Nanobody substitutions against a NadR/Ttd14 AAA domain protein

The target is a NadR/Ttd14 AAA domain-containing protein from the DPANN group of archaea, possibly a single domain of it.

Target sequence: MYKIGLISTHGTGKTTLAYTIAGEFKKQGIKVKPIAEMATIAIERGFPINKGTTLEAQGWIFHTQSSLELEAEMYNYEVCICDRTVFDNFVYMINSLGEQKEYLEMVLGHMKLHPYNKLYLIPITNDEKELQEDGVRDTDLNFQRQIDIKLRNLLQDLKIEYIELPKPKSKDTLRQEWTKLIIENTLKDLGRKTLFDFDNKQDL

Starting nanobody (VHH) sequence: QVQLQESGGGLVQAGGSLRLSCAASGNSLSGMSTGWYRQAPGKEREFVAGIYSGITSLADSVKGRFTISRDNAKNTVYLQMNSLKPEDTAVYYCAARDYATGKSYWGQGTQVTVSS

The two are predicted to dock like this:
């Protein structure tokens, strides 16, 4: 199974990108499994994920993410798209609870035994005008930026390979460019025809 | 099945502009990859431009000069060609790929001739 990890701070449009890519792969006849963000499922179960979070709540997020990824392997999906990974979930864990040596070892062990074929880092693309229109405050921007900094620093410190998605020219074309990049890379790595490589190149 | 018909080819002076159209009939282009190839005399057919679900791609040789678009309501793909060069002289083919069947469809081609 080809496993794609989408990693980012919150508020980057990661979930929309994950579903867009999943839809396009399904149209290509690829058996694809999207894995939803575990924090969303934890909230639905009444688990605290930010204020008042616990090691057990954050541990549940890690173990559930790992379990769902392994389950997708067992069901013979061709592609799995993870809306977050064990790695960026770990960044949220340590942001809330401080250093977690044993969970770091489990995260790295999972990534070694069951690697993501590609990790894509989604950059912050918000501008102040867009965030002010949504009612976002400076405190929320500071939290978003703090997670982004921690994520980038930990990727570099642990020498984890990733592809940062390119800087946007405009927000209107942003998802199209990112979607193209991820689909083309995946199709190439699967040995499939790319989006514009047609079957019959023979004379008309 | 889908049938593709190109139009808008012809003779144009270097530095000029031309707009090619590819009208599809028999089925919707929705959910298909569509695009343009060209073939000059004695050369292999080469990719020019493609569009799929709002995603576009252009060959390096035409970037900044050509634009591809699709009108789903008219079931038509367009190639806007600006700053034309004699090297752009070729037969231009519209193509589509249906992912449900894995089949590719080709138009008959339209001649574009760029005079120096």
């Amino acid at each position: 199974m080809y496993k794609i990890g989408l990693i980012s701070t919150h508020g980057t449009g990661k979930t929309t990108l994950a579903y867009t890519i999943a839809g396009e792969f399904k149209k290509q006849g690829i058996k694809v499994k999207p894995i939803a963000e575990m924090a969303t499922i934890a909230i639905e179960r009444g688990f605290p994920i930010n204020k008042g979070t616990t090691l057990e709540a954050q541990g549940w997020i890690f173990h559930t993410q790992s379990s769902l990824e392994l389950e997708a392997e067992m069901y013979n999906y061709e592609v799995c798209i993870c809306d977050r990974t064990v790695f960026d979930n770990f960044v949220y864990m340590i942001n809330s609870l401080g250093e977690q040596k044993e969970y770091l070892e489990m995260v790295l062990g999972h990534m070694k035994l069951h690697p993501y074929n590609k990790l894509y880092l989604i950059p912050i693309t918000n501008d102040e005008k867009e965030l002010q229109e949504d009612g976002v405050r400076d405190t929320d921007l500071n939290f978003q930026r703090q997670i982004d900094i921690k994520l980038r620093n930990l990727l570099q410190d642990l020498k984890i390979e990733y592809i940062e998605l390119p800087k946007p020219k405009s927000k209107d074309t942003l998802r199209q460019e990112w979607t193209k990049l991820i689909i083309e890379n995946t199709l190439k790595d699967l040995g499939r025809k790319t989006l514009f490589d047609f079957d019959n190149k023979q004379d008309l | 099945q889908v049938q593709l018909q190109e139009s808008g080819g012809g003779l144009v002076q270097a530095g000029g502009s031309l707009r090619l159209s590819c009208a599809a009939s028999g089925n919707s282009l929705s959910g298909m990859s569509t695009g343009w190839y060209r073939q000059a005399p004695g050369k292999e057919r080469e990719f020019v431009a493609g569009i799929y679900s709002g995603i576009t791609s252009l060959a390096d040789s035409v970037k900044g000069r050509f634009t591809i678009s699709r009108d789903n309501a008219k079931n038509t793909v367009y190639l806007q060609m600006n700053s034309l060069k004699p090297e752009d002289t070729a037969v231009y083919y519209c193509a589509a790929r249906d992912y449900a069947t894995g089949k590719s469809y080709w138009g008959q081609g339209t001649q574009v001739t760029v005079s120096s």

The target site combines helix residues (E24, K27, Q28, Q176, T179, K180 and I183) with a loop running from K193 to N200. Every structure and binding outcome here is computed, not measured. Numbering is sequential along each chain and follows no antibody scheme. Substitutions are always in the binder, and each mutant is built on and compared with the baseline, the best design so far.

1. The starting binder has no reliably modelled pose, so its residues have no assignable contacts. Would you expect I51Y+I55D+T56Q+R97A, in CDR2 and CDR3, to loosen its hold on the target? Result: Yes, the predicted hold loosens. The mutant also lacks a reliable pose, so contacts cannot explain the decline.

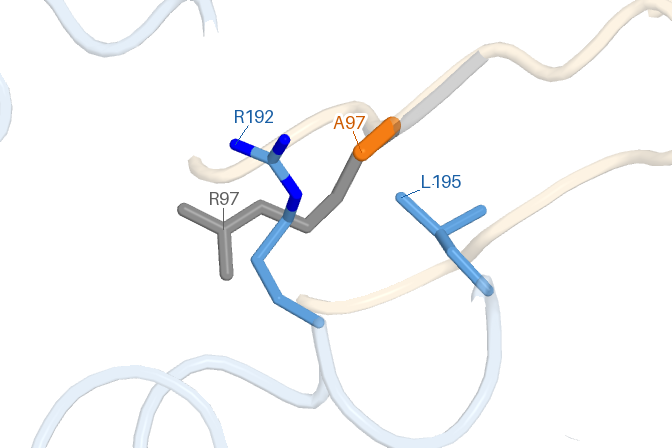
R97A near target R192 and L195, with the old binder overlaid on the new pose, the old side chain gray, the new one orange and target residues blue. Only one of the repeated predictions is pictured each time, with dashes for its possible hydrogen bonds; the text follows the consensus of the predictions, so the two can differ.

2. Binder S104, in CDR3, likewise has no known partner. Does S104E compromise binding? Result: No, predicted binding is about the same. The placement remains uncertain, and the starting design stays the baseline.

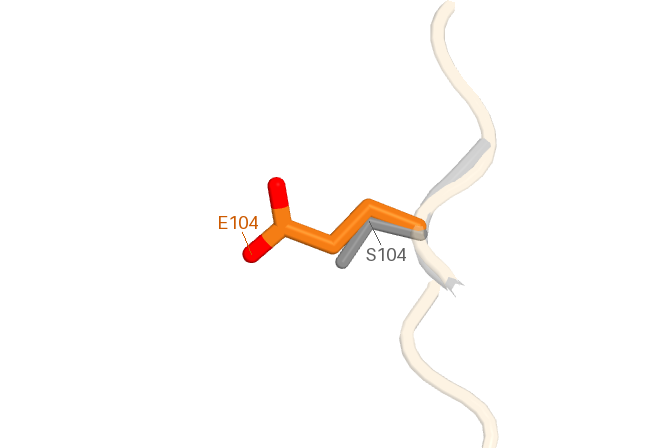
S104E, with the old binder overlaid on the new pose and no target residue close enough to draw.

3. S33F+R97A+Y99Q+G102N changes CDR1 and CDR3 residues that have no established contacts. Good idea or bad idea for binding? Result: Bad idea; predicted binding drops. No dependable pose emerges to suggest why.

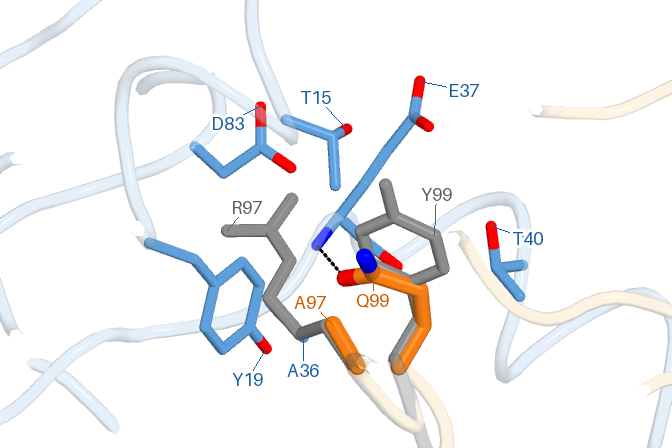
Y99Q+R97A near target T15, Y19, E37 and D83, with the old binder overlaid on the new pose.

4. Binder G31 in CDR1 and G54 in CDR2 have no defined contacts either. Would you expect G31N+G54T to loosen the hold? Result: No, the modelled hold tightens, and this mutant becomes the baseline. A credible pose appears, in which the backbone of binder T54 hydrogen-bonds to target Q176, while binder N31 makes no lasting contact. Replacing flexible glycines may steady the loops, though neither substitution is tested alone.

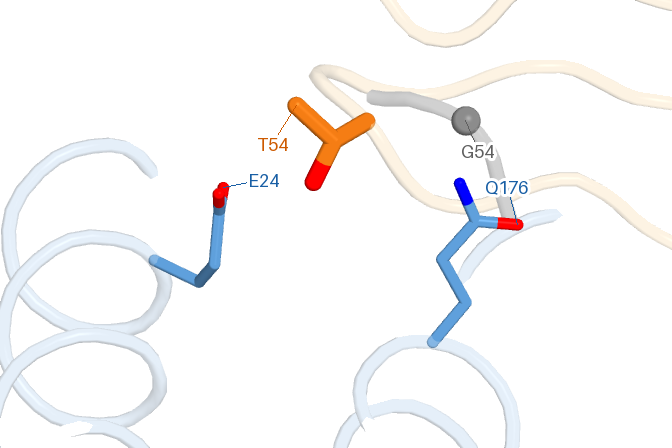
G54T beside target E24 and Q176.

5. Binder Y52 rests against target L195 and F196, binder A95 against target F198, and binder R97 against target F198 and the similarly charged K193. Binder Y99 touches target Q28 and hydrogen-bonds to the L195 backbone. Does Y52N+A95F+R97H+Y99Q compromise binding? Result: Yes, predicted binding is compromised. The pose becomes uncertain. Losing two aromatic contacts or crowding target F198 could each be responsible.

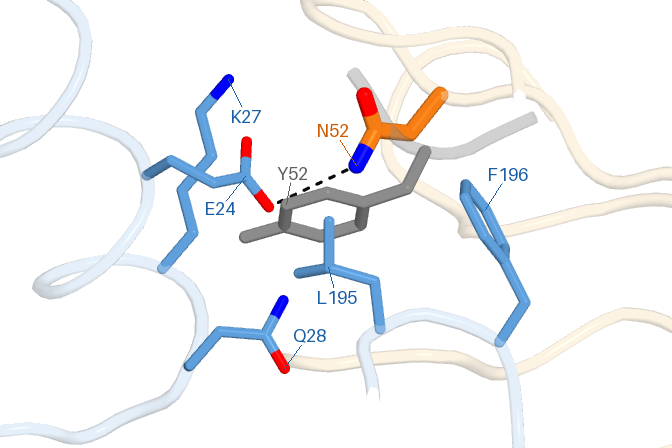
Y52N among target E24, K27, Q28, L195 and F196.

6. Binder A100, in CDR3, has no consistent contact with the target. Is A100K a good or bad idea for binding? Result: Good idea; predicted affinity rises, and A100K joins the baseline. The lysine finds no consistent partner either. Elsewhere, binder Y52 gains a hydrogen bond to target Q28 and binder S104 meets target F198, while binder I55 leaves target T179. The benefit seems indirect, and the contacts do not reveal its cause.

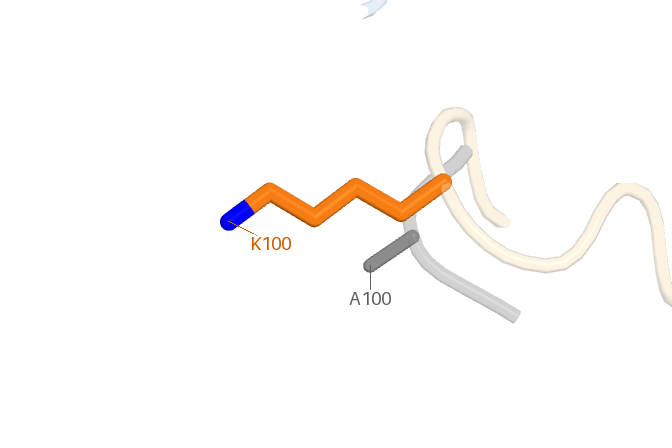
A100K, with no target residue near enough to show.

7. Binder Y52 now hydrogen-bonds to target E24 and Q28 and lies against L195 and F196. Binder S57 touches target K180 and F196. Would you expect Y52G+S57T to loosen the hold? Result: Yes, the predicted hold loosens greatly. The binder can no longer be placed reliably. Removing a ring that bridges the target's helix and loop is the likelier cause, although S57T may contribute.

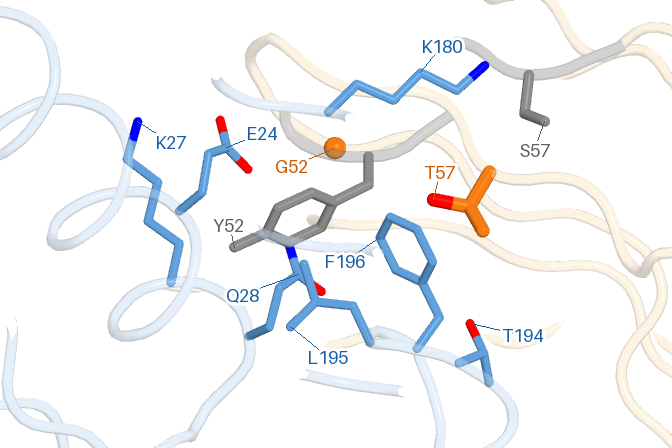
Y52G+S57T with target E24, Q28, K180, L195 and F196.

8. Binder Y52 has those same contacts, and binder I55 touches target K180 and L195. Binder Y99 only grazes target K27 and Q28, as binder G102 does target K193 and D199. Does Y52F+I55L+Y99F+G102D compromise binding? Result: It doesn't; predicted binding strengthens, and all four substitutions enter the baseline. Binder F52 nestles against target K27, Q28, L195 and F196, binder L55 against target E24, Q176, T179 and K180, and binder F99 against target Q28 and L195. Binder D102 forms a salt bridge with target K193, and the binder's T56 backbone hydrogen-bonds to target K180. Broader packing and charge pairing plausibly help, but the credit cannot be divided.

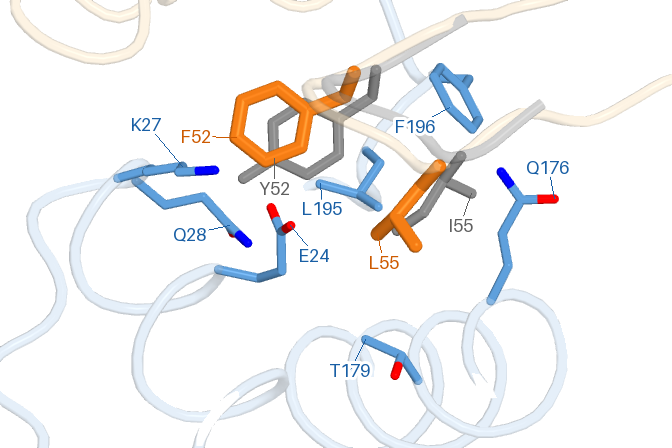
Y52F+I55L with target E24, K27, Q28, Q176, T179, L195 and F196.

9. Binder S33 hydrogen-bonds to the target's L195 backbone and touches F198. S33I: good idea or bad idea for binding? Result: Bad idea; computed binding drops sharply. Isoleucine contacts target L195, F196 and F198 but cannot make the serine's hydrogen bond. Binder T54 and R97 gain hydrogen bonds, while binder L55 loses target Q176. The branched side chain is probably too bulky here, despite the added contacts.

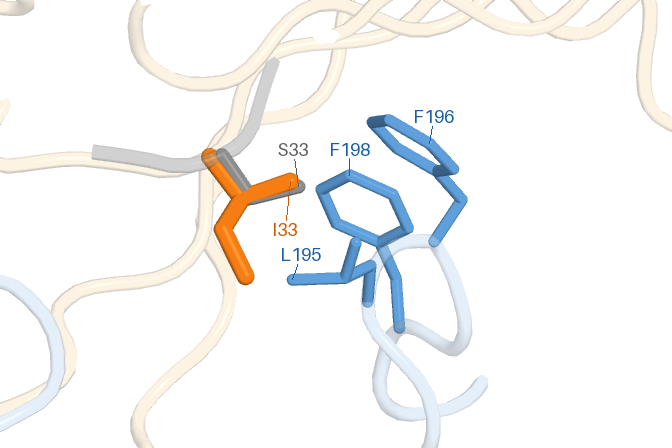
S33I against target L195, F196 and F198.

10. Binder G50 just brushes target F196, and binder S57 rests on the same residue. Would you expect G50S+S57Y to loosen the hold? Result: Yes, the modelled hold is far looser. The binder adopts another pose, with its S50 skimming target D157 and its Y57 against target L158 and K159. The added bulk may leave too little room for target F196.

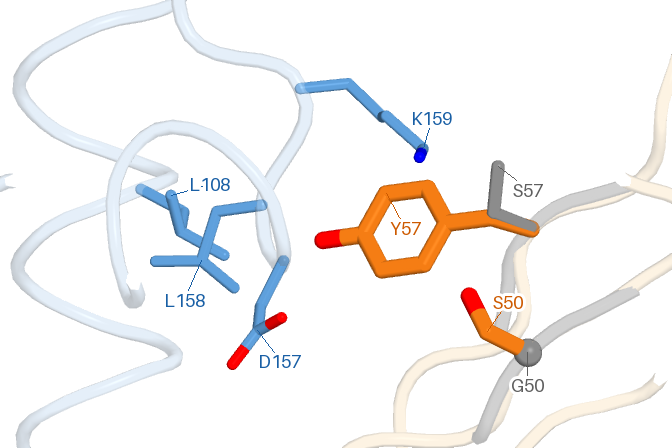
G50S+S57Y near target L108, D157, L158 and K159, with the old binder overlaid on the new pose.

11. G50L changes only the binder glycine that lightly touches target F196. Does it compromise binding? Result: Yes, predicted binding is severely compromised. No trustworthy pose remains. Glycine's lack of a side chain likely provides space that the target's ring needs.

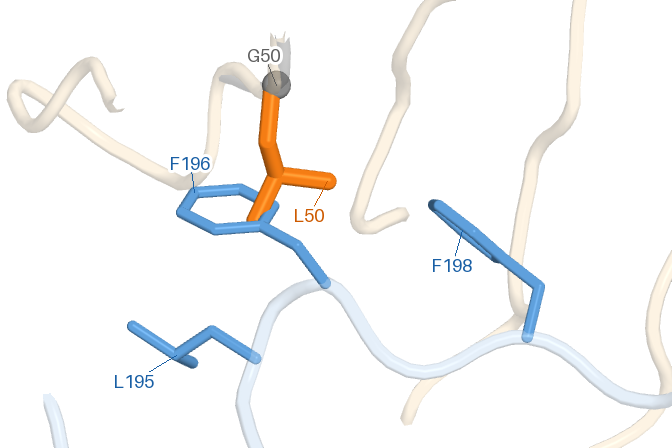
G50L overlaid on the earlier design's pose, beside target L195, F196 and F198.

12. Binder F52 spans target K27, Q28, L195 and F196, binder T54 bonds through its backbone to target Q176, and binder S57 touches target F196. Binder R97 lies along target K193 and F198 and hydrogen-bonds to the T194 backbone. Is F52Y+T54V+S57E+R97L a good or bad idea? Result: Bad idea; predicted binding falls. Binder Y52 hydrogen-bonds to target Q28 and the E24 backbone, and binder E57 and R45 form salt bridges with target K180 and D199, respectively. Binder V54 and L97 still touch the target but lack their predecessors' hydrogen bonds, and binder L55 leaves target E24. These losses may outweigh the new charge pairs.

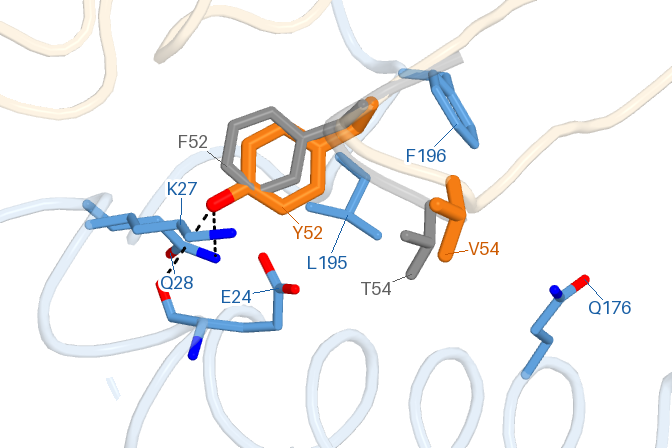
F52Y+T54V with target E24, Q28, Q176, L195 and F196.

13. Binder S57 and R97 start with the same contacts. Binder S104 touches target F198 and D199, hydrogen-bonding to the latter's backbone, while binder Y105 has no regular partner. Would you expect S57N+R97K+S104F+Y105H to loosen the hold? Result: Yes, the computed hold loosens greatly. Binder N57 keeps target F196, binder K97 keeps only target F198, and binder F104 touches target K193, F198 and D199. Hydrogen bonds disappear at binder positions 37, 54, 97 and 104. Keeping a positive charge at position 97 appears insufficient to preserve the fit in this combination.

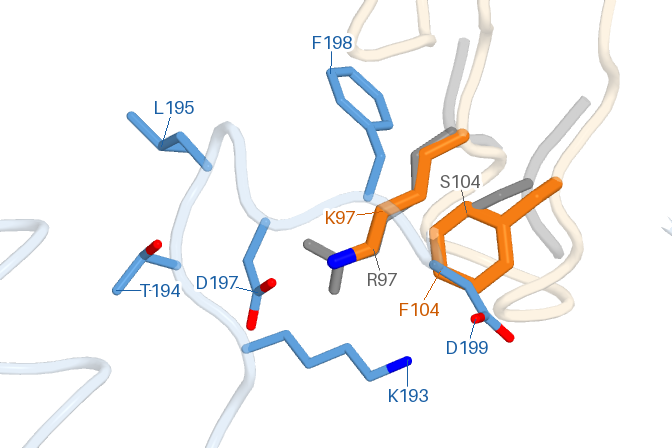
R97K+S104F along target K193, T194, F198 and D199.

14. Binder R97 and S104 both touch target F198 and hydrogen-bond to the target loop's backbone. Does R97T+S104T compromise binding? Result: Yes, modelled binding is compromised. Both threonines touch target F198, but neither makes those bonds. Binder D102 gains packing against target K193, and binder L55 loses target E24. A poorer grip on the loop's backbone is a plausible explanation.

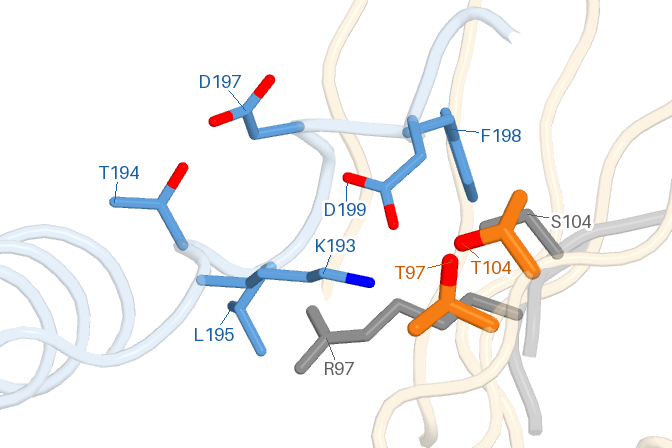
R97T+S104T along target K193, T194, F198 and D199.

15. Binder S33 and S104 hydrogen-bond to the backbones of target L195 and D199, respectively, while binder F52 and S57 share target F196. S33A+F52Y+S57E+S104T: good idea or bad idea? Result: Bad idea; expected binding drops. Binder A33 contacts target F196 and F198, binder Y52 bonds to the target's E24 backbone, and binder E57 pairs with target K180. Binder T104 retains only target F198. Hydrogen bonds lost at binder positions 33, 54, 104 and 106 may cost more than the additions return.

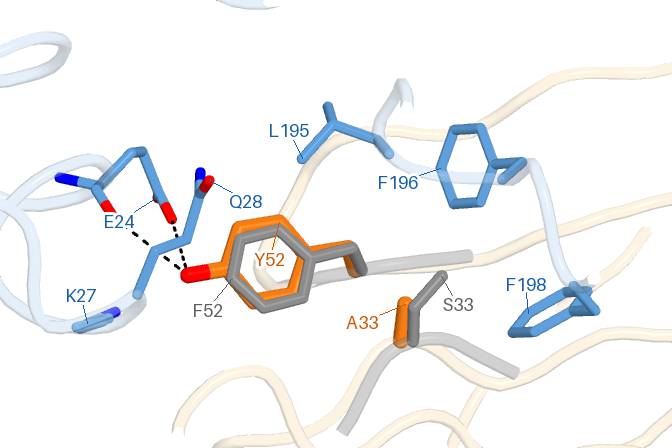
S33A+F52Y with target E24, Q28, L195, F196 and F198.

16. Binder S33, F52 and S104 engage the target loop as before, and the binder's T54 backbone bonds to target Q176. Would you expect S33A+F52Y+T54G+S104T to loosen the hold? Result: Yes, it is predicted to loosen. Binder A33 again meets target F196 and F198, and binder Y52 hydrogen-bonds to target E24 but no longer rests on K27 or Q28. Binder G54 and T104 hardly reach target Q176 and F198, respectively, and binder Y37 loses its bond to the target's F196 backbone. A more flexible CDR2 may be part of the reason.

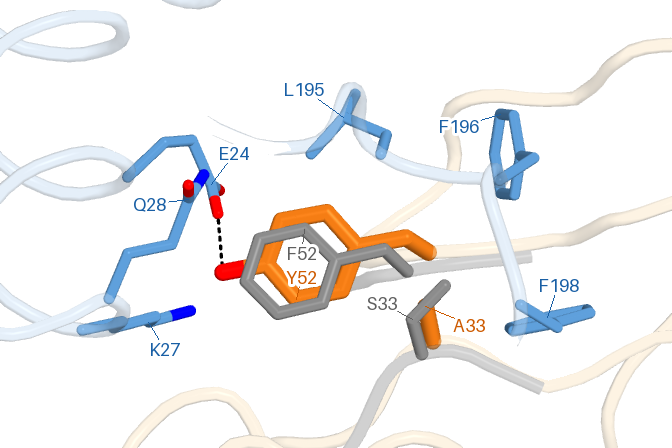
S33A+F52Y beside target E24, K27, Q28, F196 and F198.

17. Binder S30 and M32 make no persistent target contact. Binder S33 bonds to the target's L195 backbone and touches F198, and binder S57 touches target F196. Does S30I+M32W+S33A+S57K compromise binding? Result: It doesn't; predicted binding strengthens, and this mutant becomes the baseline. Binder A33 fits against target F196 and F198, and binder K57 keeps target F196, while binder I30 and W32 have no steady partners. Binder N31 now reaches target K27, binder W106 shifts its hydrogen bond from the backbone of target D199 to that of F198, and binder S104 releases target D199. CDR1 may be subtly reshaped, but the contacts single out no substitution as the cause.

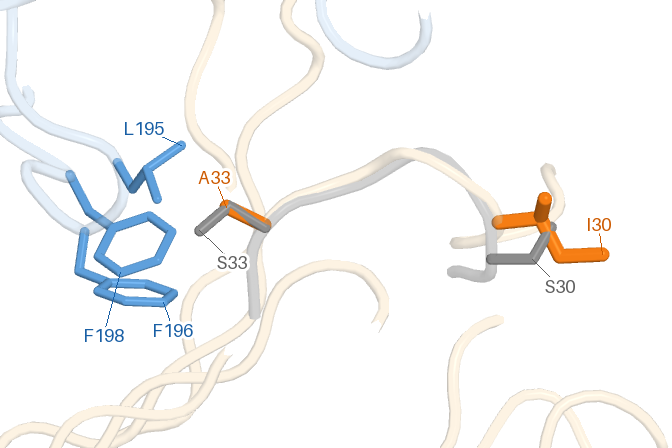
S30I+S33A with target L195, F196 and F198.

The best design overall is mutant 17, which carries S30I+G31N+M32W+S33A+Y52F+G54T+I55L+S57K+Y99F+A100K+G102D. It is predicted to bind far better than the start, with a confidently modelled interface.

Final sequence: QVQLQESGGGLVQAGGSLRLSCAASGNSLINWATGWYRQAPGKEREFVAGIFSTLTKLADSVKGRFTISRDNAKNTVYLQMNSLKPEDTAVYYCAARDFKTDKSYWGQGTQVTVSS

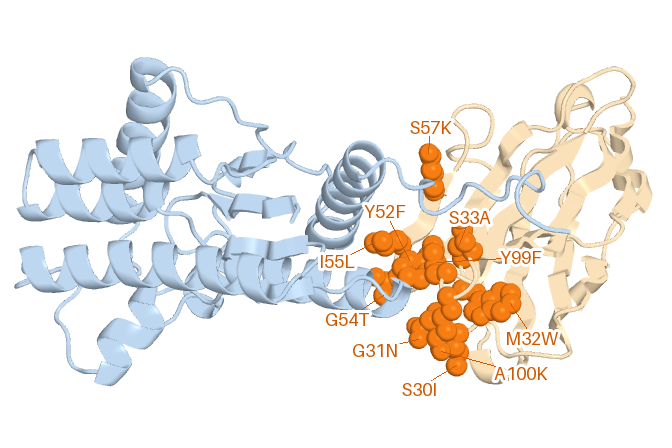
The whole final complex, with the target pale blue, the binder pale orange and side chains that differ from the start as orange spheres.

What does this target want from a binder? The predictions favor one that encloses the target's hydrophobic L195, F196 and F198 while leaving them room. That means glycine at binder position 50 and a small residue, alanine or serine, at 33. Binder F47 and K57 cover target F196, while binder Y37, A95, R97, S104 and W106 surround target F198. Binder Y37, R97 and W106 also hydrogen-bond to the target loop's backbone.

Toward the helices, the favored binder has aromatic rings at 52 and 99, both phenylalanine in the best design, linking target Q28 to L195. Binder S53 hydrogen-bonds to target E24 and K27, the backbones of binder T54 and T56 engage target Q176 and K180, and binder L55 supplies nonpolar packing. At the loop, the binder's acidic D102 complements target K193. Several of these features arrive together, so their separate value is uncertain.

The predictions most clearly disfavor bulk at binder positions 33 and 50. Every mutant that removes the ring at binder position 52 or replaces binder R97 also fares worse, though always alongside other substitutions. Extra contacts or salt bridges do not by themselves ensure better predicted binding, so the modelled results favor preserving the close fit around the target loop.